Scientist: The target is a DUF1934 domain-containing protein from Oscillospiraceae, possibly just one domain of it: MEKQVFINIEGSHSGPEDSYSSQTNTQGVLRLLENGYELSYEEPDDELKGCVTTLLIEDGGLVTMTRDGAYTTQMVMERGQRHVCHYATPFGDMLLGIFAKKVESSVTEDGGELLLHYTIDVNADLASSNELKITVSGQ

The starting design is a 116-residue nanobody: EVQLVESGGGLVQAGGSLRLSCAASGSTRGKYLYGWYRQAPGKQRVVVASIMVDLPPDYSNSVKGRFTISRDNAKNTVYLQMNSLKPEDTAVYYCWLFTHNLAAYWGQGTQVTVSS

Here is the predicted structure of the unmutated complex.
Amino acid sequence: MEKQVFINIEGSHSGPEDSYSSQTNTQGVLRLLENGYELSYEEPDDELKGCVTTLLIEDGGLVTMTRDGAYTTQMVMERGQRHVCHYATPFGDMLLGIFAKKVESSVTEDGGELLLHYTIDVNADLASSNELKITVSGQ
Amino acid sequence: EVQLVESGGGLVQAGGSLRLSCAASGSTRGKYLYGWYRQAPGKQRVVVASIMVDLPPDYSNSVKGRFTISRDNAKNTVYLQMNSLKPEDTAVYYCWLFTHNLAAYWGQGTQVTVSS
Repeated sequence: MEKQVFINIEGSHSGPEDSYSSQTNTQGVLRLLENGYELSYEEPDDELKGCVTTLLIEDGGLVTMTRDGAYTTQMVMERGQRHVCHYATPFGDMLLGIFAKKVESSVTEDGGELLLHYTIDVNADLASSNELKITVSGQ
Repeated sequence: EVQLVESGGGLVQAGGSLRLSCAASGSTRGKYLYGWYRQAPGKQRVVVASIMVDLPPDYSNSVKGRFTISRDNAKNTVYLQMNSLKPEDTAVYYCWLFTHNLAAYWGQGTQVTVSS
């Protein structure tokens, strides 16, 4: 079962010298799976034009973010765990460590909210803190 | 869009110092993960140093203790201070950045030549 949905994406990161927030509205597809949900959307940012981001939201609290296009990756987010992902860009590839502090979902076939709070590192020692809040709404 | 402009390269004697600069345009932003790569003639590009917003920098083993990456947020500029230069450091040095949404940009590079 598959629905067209409206998606609001709020991204933020903050630190002593720098903070950033964004809010973006787009549309995508919400698909019901046996053990969770799949949310797919074309990246609205010009910097990622042509990329499709897919979020696999599993009932057990695992969220996998896949990006396909000029930027390609599969990022696994699991609360309290660090996962390594290979991030391919038009300019070269990187290995990133992803540590999820929060993975919280109220998403159902009628919509809901996904909150991801995670850190990204390039060397296992240090990481930037990021928060992504995704709100899905239907008709 | 973001443009990166490197400067500060040149010819220097072994044991000398250079300071590279990388100025980023387009400060609409979330530009927060910067780094430097270098590419010697006939070789592959290798990571030299990286710095994230509000975090200590990281370095490849070949430059630890000799190179220092730093950031000036007011000028939207990243620097690479290169001390105790060796002929093996001869390369084109490129700066790069990731934005908060993980888009990537690279500059055109600046030549560093270290003579014996």

With residues numbered sequentially along each chain, rather than by an antibody scheme, how does it sit?

Colleague: All the structures and binding effects here are inferred by computation, not measured. The binder's CDR3 reaches from the target's acidic Asp45 and Glu47 to a hydrophobic surface around Tyr87, Met94 and Ile120. CDR1 meets target His13, Val122 and Ser128, while CDR2 lies along the target loops around Pro16 and Leu126.

Scientist: In CDR2, Met52 rests against target Asp121 and Ala127. Is the M52T mutant an improvement over the starting design?

Colleague: Yes, a predicted improvement, so it becomes the template, the best design so far and the base for further mutations. Thr52 contacts target Ser128 instead. A short, polar side chain may suit that strand better than a long, flexible one.

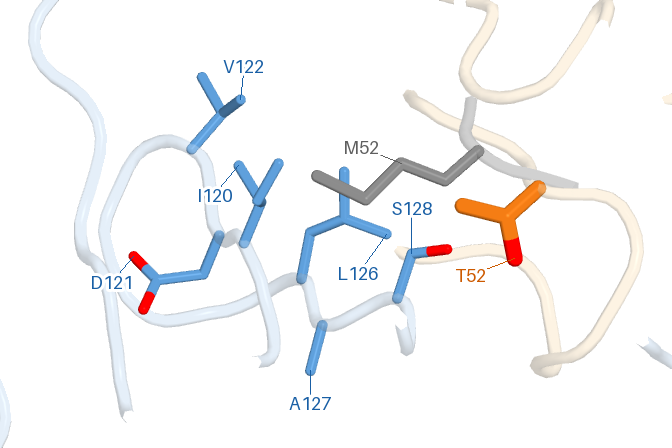
M52T near target Asp121, Ala127 and Ser128, with the old side chain gray, the new one orange and target residues blue. The close-ups each come from a single predicted structure, whose polar contacts are dashed; the text goes by what most predictions agree on, which may be fewer bonds.

Scientist: Binder Val53 touches target His13 and Asp18, Phe98 touches target Tyr87, Met94 and Leu96, and Ala104 meets target Thr89 and Tyr71. What does V53R/F98W/A104L do to engagement?

Colleague: Weaker engagement is expected, so the template stays. Arg53 moves to target Tyr20, Trp98 keeps the same partners, and Leu104 trades target Thr89 for Met94 while keeping a backbone hydrogen bond to Tyr71. All three side chains grow, so crowding is plausible, but none can be blamed individually.

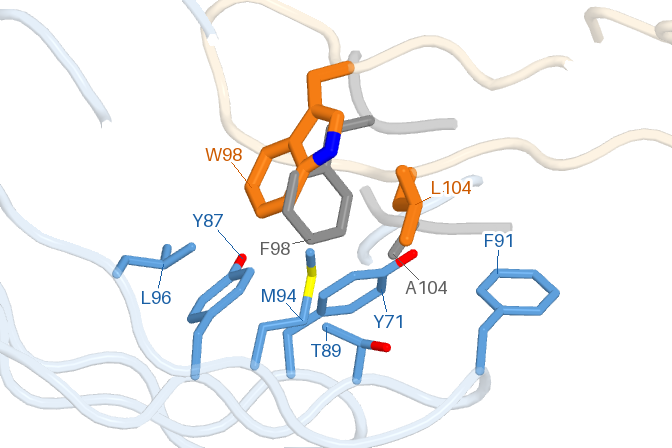
F98W/A104L with target Tyr71, Tyr87, Thr89, Met94 and Leu96.

Scientist: Take P56S/F98L/N101R. Pro56 has no lasting contact, Phe98 sits as before, and Asn101 hydrogen-bonds to target Glu43, Asp45 and Arg67 and touches Leu48. Is binding gained or reduced?

Colleague: Gained, in the prediction, and all three mutations join the template. Arg101 forms salt bridges with target Glu43 and Asp45 and keeps a backbone bond to Arg67, despite their like charges. Leu98 contacts target Met94 and Leu96, and Ser56 only grazes target Ala127. Binder His100 also gains a hydrogen bond to the backbone of target Ser12. Charge pairing is an attractive explanation, though this mutant doesn't isolate it.

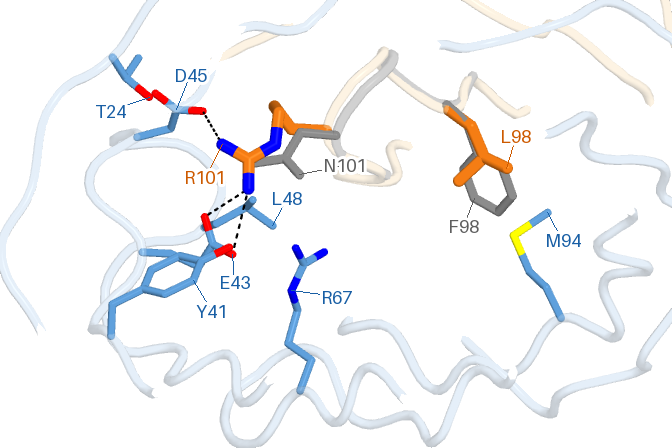
F98L/N101R with target Glu43, Asp45, Arg67 and Met94.

Scientist: Leu102 in CDR3 nestles among target Met75, Tyr87 and Ile120. Does L102N improve on the template?

Colleague: No, it's a predicted step backward. Asn102 keeps its contact and backbone hydrogen bond with target Tyr87 but loses Met75 and Ile120. A polar amide is probably a poor match for this hydrophobic patch, and leucine stays.

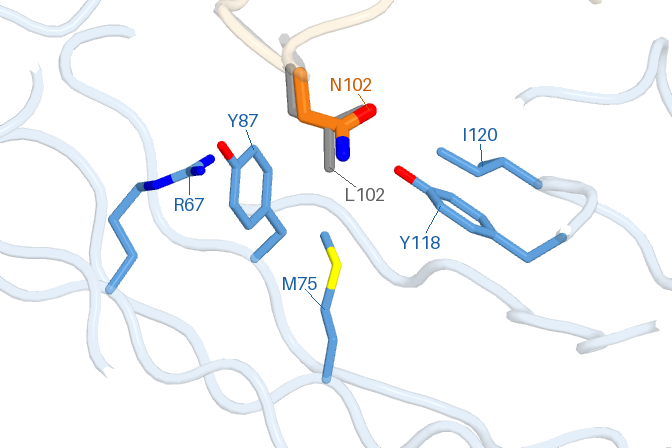
L102N among target Met75, Tyr87 and Ile120.

Scientist: Tyr32 in CDR1 leans on target His13 and Ile120. What consequence do you predict for Y32L?

Colleague: Probably stronger engagement, and on that prediction it enters the template. Leu32 keeps target Ile120 and adds Ser128, to which its backbone also hydrogen-bonds. Elsewhere, binder Thr28 bonds to target Glu47, and binder Asp54 to target His13. Removing the bulky ring may let the neighbouring loops settle closer.

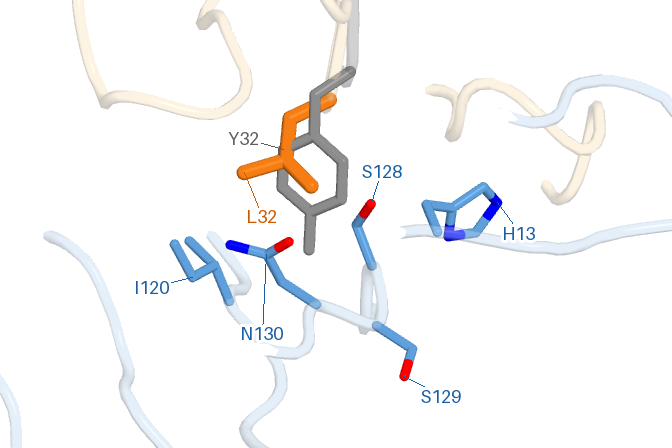
Y32L beside target His13, Ile120 and Ser128.

Scientist: His100 in CDR3 lies against target Gly11 and Tyr20 and bonds to the Ser12 backbone. Is binding gained or reduced with H100V?

Colleague: Greatly reduced, as modelled. Val100 touches target His13, Tyr20 and Ser128, and the nanobody changes position. Valine's side chain cannot hydrogen-bond, so the loop may have lost an anchor to that strand.

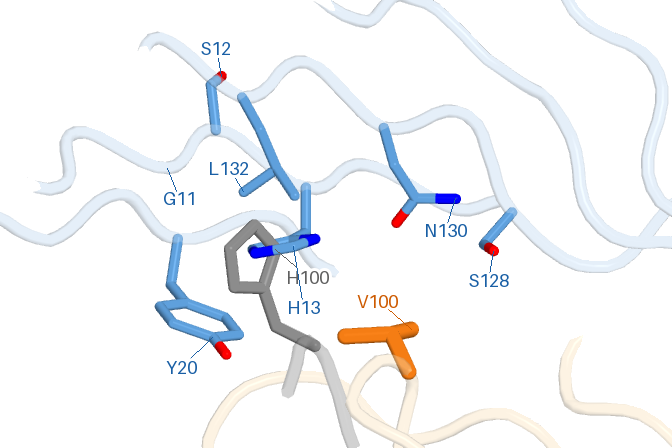
H100V with target Gly11, Ser12, His13, Tyr20 and Ser128.

Scientist: Back to Val53 in CDR2, against target His13 and Asp18. Is V53N an improvement?

Colleague: No, it's computed to be a large step backward. Asn53 meets target Pro16 and bonds to the Ala127 backbone, but the binder shifts, and its Leu32 loses target Ile120. The new polar bond apparently cannot make up for the arrangement that valine supported.

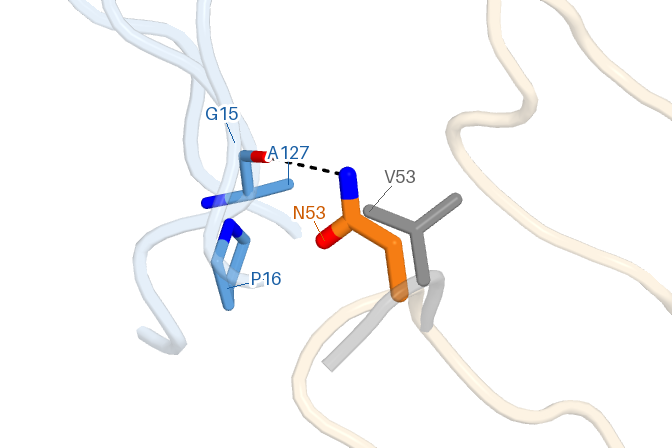
V53N near target Gly15, Pro16 and Ala127, with the old binder laid onto the new pose.

Scientist: Gly30 in CDR1 only brushes target Tyr20. How would G30V affect engagement?

Colleague: It's predicted to weaken. Val30 reaches target His13, Ser14, Asp18 and Ser19, yet the binder moves, parting its Thr28 from target Glu47 and its Leu32 from target Ile120. Glycine's small size or backbone freedom may matter more than the added contacts.

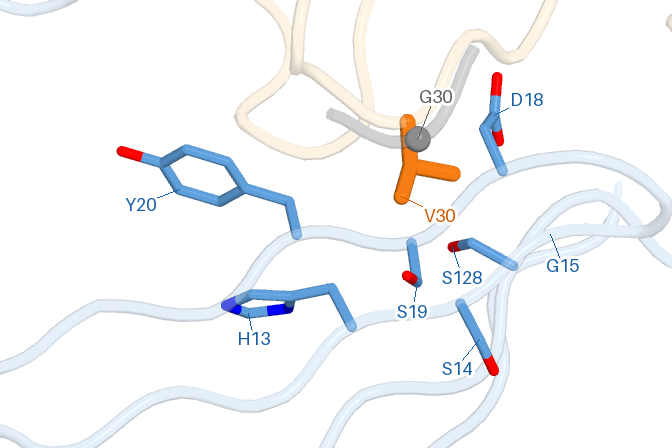
G30V near target His13, Ser14, Asp18 and Ser19, with the old binder overlaid on the new pose.

Scientist: Its neighbour Arg29 lies against target Tyr20. Is binding gained or reduced with R29K?

Colleague: Neither; predicted binding is about the same, and the template keeps arginine. Lys29 still engages target Tyr20, now through a backbone hydrogen bond. Either long, positive side chain seems acceptable here.

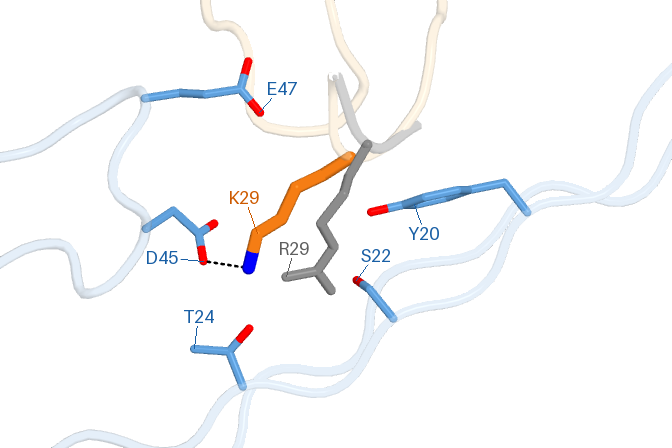
R29K with target Tyr20, Ser22 and Glu47.

Scientist: Asp54 in CDR2 lines target Gly15, Pro16 and Glu17, hydrogen-bonding to His13 and the backbones of Glu17 and Asp18. Is D54G better than the template?

Colleague: No, the prediction is a major step backward. Gly54 scarcely reaches target Pro16, those hydrogen bonds disappear, and the binder repositions. A carboxylate can accept several hydrogen bonds at once, which probably explains why aspartate suits this loop despite its acidic residues.

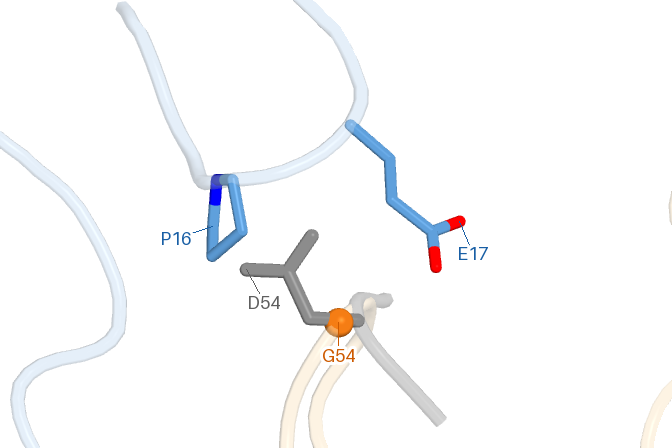
D54G beside target Pro16 and Glu17, with the old binder laid onto the new pose.

Scientist: Consider D58Y/R101F/A104W. Asp58 bonds to the backbone of target Leu126, near Asp125. Arg101 pairs with target Glu43, and Ala104 touches target Thr89 and bonds to Tyr71. What follows for engagement?

Colleague: Much weaker engagement is expected. Tyr58 bonds to target Asn123, Phe101 gives up the salt bridge and touches target Ile9 and Leu132, and Trp104 spreads over target Tyr87, Thr89 and Met94 without the Tyr71 bond. The lost polar interactions may outweigh the added aromatic surface, though each mutation's share is unclear.

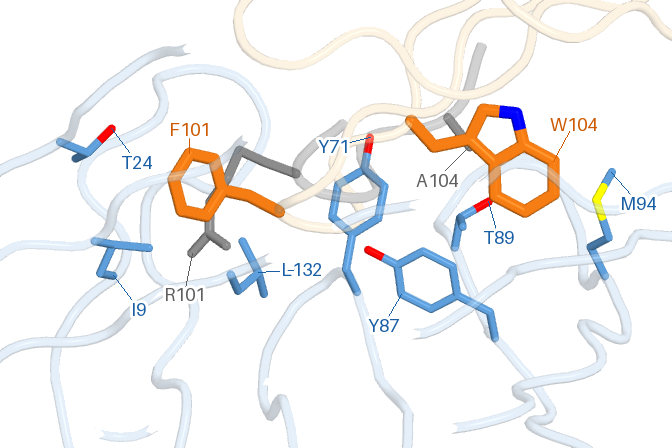
R101F/A104W with target Ile9, Tyr71, Tyr87, Thr89, Met94 and Leu132.

Scientist: H100Y puts a different ring where histidine meets target Gly11, Ser12 and Tyr20. Is binding gained or reduced?

Colleague: Reduced, by the prediction. In an altered pose, Tyr100 lies along target His13 through Pro16, touches Ser128 and bonds to Asp18. It is probably too long to reproduce histidine's bond to the target's Ser12 backbone.

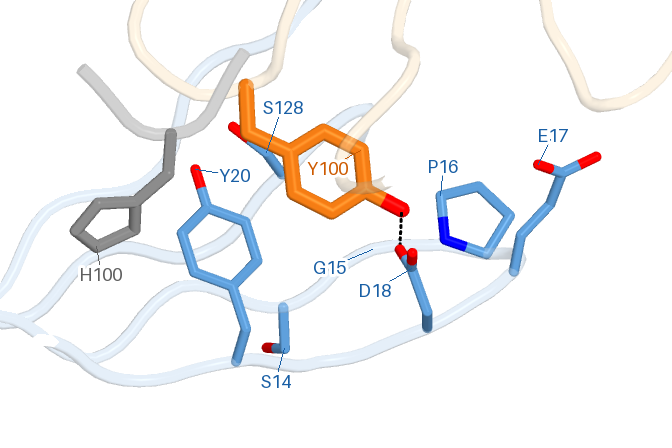
H100Y with target Ser14, Pro16, Asp18, Tyr20 and Ser128.

Scientist: Binder Leu32 contacts target Ile120 and Ser128, with a backbone bond to the latter. Is L32F an improvement?

Colleague: No, it's a modelled step backward. Phe32 touches target His13, Ile120 and Ser128, but the backbone bond goes, as do binder Asp54's bonds to target His13 and Glu17. Both tyrosine and phenylalanine fare worse than leucine, suggesting that a ring here disturbs the fit around target His13.

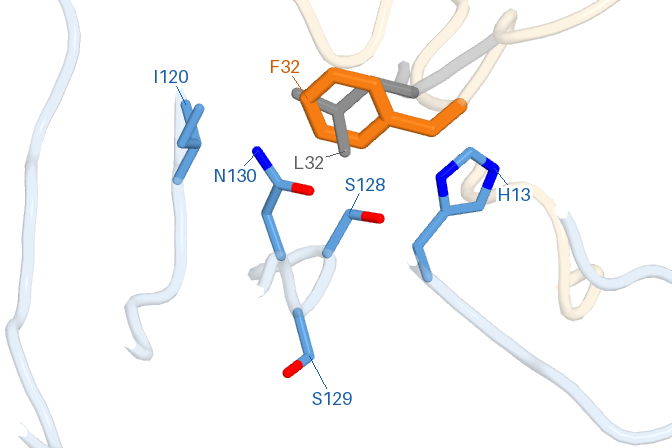
L32F beside target His13, Ile120 and Ser128.

Scientist: Tyr105 in CDR3 hydrogen-bonds to target Glu47 and rests against it and Phe91. What do you predict for Y105V?

Colleague: Probably far weaker engagement, going by the computed complex. Val105 makes no sustained contact, and the binder shifts. Valine seems to lack both the reach to span those residues and the hydroxyl to bond to the acid.

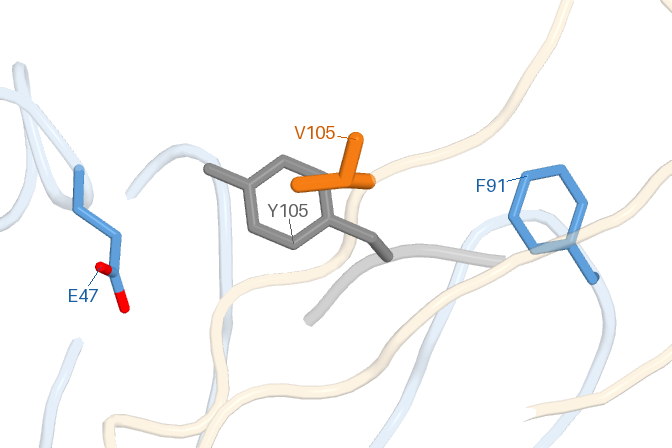
Y105V with target Glu47 and Phe91.

Scientist: H100P again replaces the histidine beside target Gly11, Ser12 and Tyr20. Does binding rise or fall?

Colleague: Predicted binding falls. Pro100 contacts target His13 and Ser128 as the nanobody moves. Proline restricts the backbone, but it also shares a simpler problem with valine and tyrosine: none keeps the bond to target Ser12, which may be why histidine is preferred.

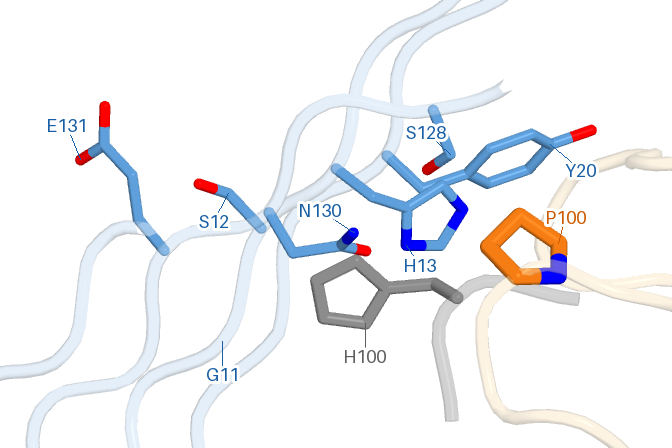
H100P with target Gly11, Ser12, His13, Tyr20 and Ser128.

Scientist: Trp96 in CDR3 spans target Met94 and Val122. Does W96L improve on the template?

Colleague: No, it's expected to be a step backward. Leu96 retains target Met94 but loses Val122, and the pose changes. Bridging the two probably takes a broad side chain such as tryptophan's.

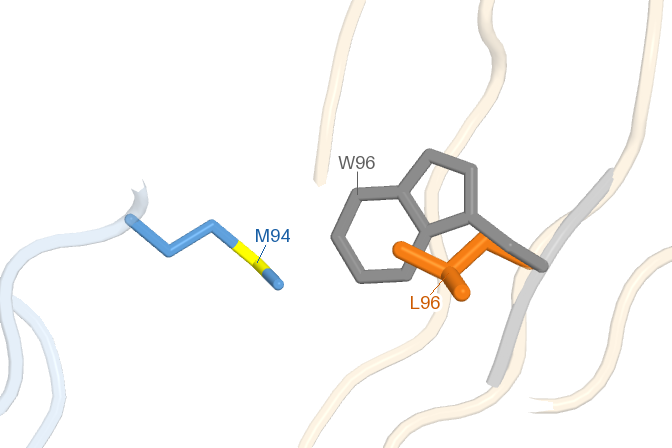
W96L beside target Met94, with the old binder overlaid on the new pose.

Scientist: Binder Asp58 touches target Leu126 and bonds to its backbone, close to the like charge of Asp125. What would D58Y alone do to engagement?

Colleague: Probably weaken it, according to the prediction. Tyr58 contacts target Asn123 and Asp125, but the Leu126 bond is lost, along with binder Tyr59's backbone bond to target Asn123. Those bonds may be worth more than relief from the charge repulsion.

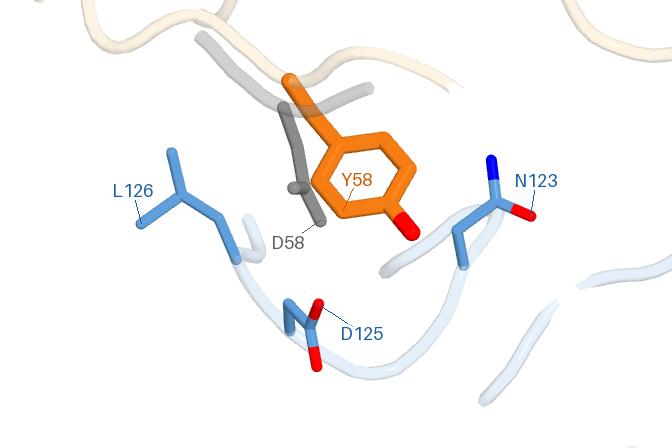
D58Y with target Asn123, Asp125 and Leu126.

Scientist: In CDR2, Ser50 skims target Val122, Val53 touches target His13 and Asp18, and Asp54 grips the target loop around Glu17. Is binding gained or reduced with S50G/V53I/D54S?

Colleague: Reduced, as computed, so the template stands. The binder shifts, leaving Gly50 without a stable partner, Ile53 against target Pro16, Glu17 and Ala127, and Ser54 bonded to the backbone of target Leu126. Losing aspartate's hydrogen bonds would fit the D54G result, but the other mutations may contribute.

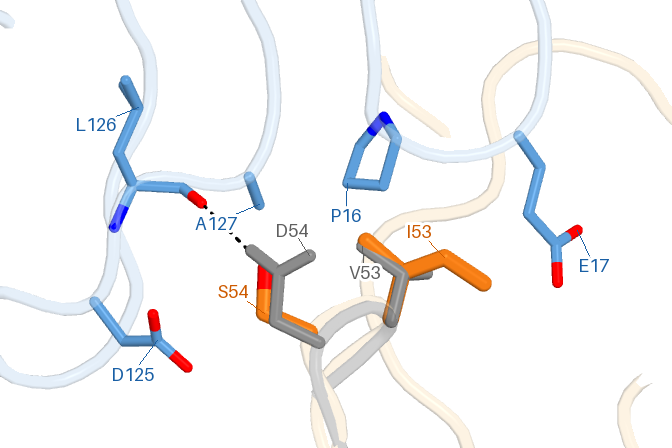
V53I/D54S near target Pro16, Glu17, Leu126 and Ala127, with the old binder laid onto the new pose.

Scientist: Which design comes out best overall?

Colleague: The one carrying Y32L/M52T/P56S/F98L/N101R. It is predicted to bind far better than the start, with moderate confidence in the modelled interface. Its sequence is: EVQLVESGGGLVQAGGSLRLSCAASGSTRGKLLYGWYRQAPGKQRVVVASITVDLSPDYSNSVKGRFTISRDNAKNTVYLQMNSLKPEDTAVYYCWLLTHRLAAYWGQGTQVTVSS

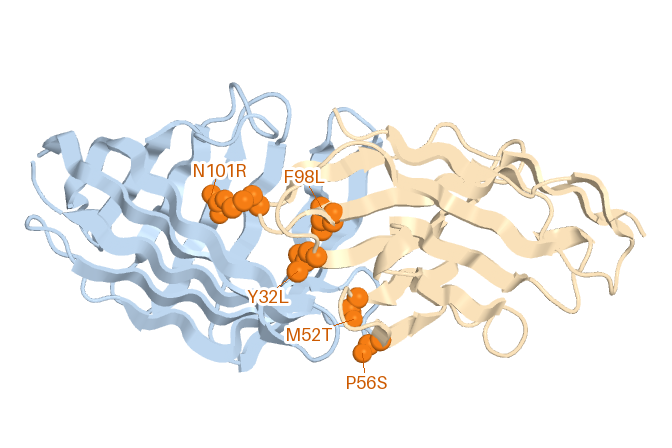
The whole final complex, with the target pale blue, the binder pale orange and side chains that differ from the start as orange spheres.

Scientist: So what does this target want from a binder?

Colleague: The predictions favor a CDR3 that matches both hydrophobic and polar ground. That means a broad Trp96 across target Met94 and Val122, and a hydrophobic Leu102 among target Met75, Tyr87 and Ile120. It also means His100 bonding to the target's Ser12 backbone and Tyr105 spanning target Glu47 and Phe91. A positive Arg101 facing target Glu43 looks favorable too, though it was only changed alongside other positions.

In the binder's other loops, they favor compact residues: glycine at 30, leucine rather than a ring at 32, threonine at 52 and valine at 53. Aspartates at 54 and 58 hydrogen-bond to the target's backbone and appear worth keeping even near its acidic side chains.

They disfavor a polar amide at 53 or 102, shrinking the side chains at 54, 96 or 105, and trading well-placed hydrogen bonds for bulk. Many mutants with weaker predicted binding gain new contacts while the whole nanobody shifts, so any added contact has to be weighed against what the other loops lose.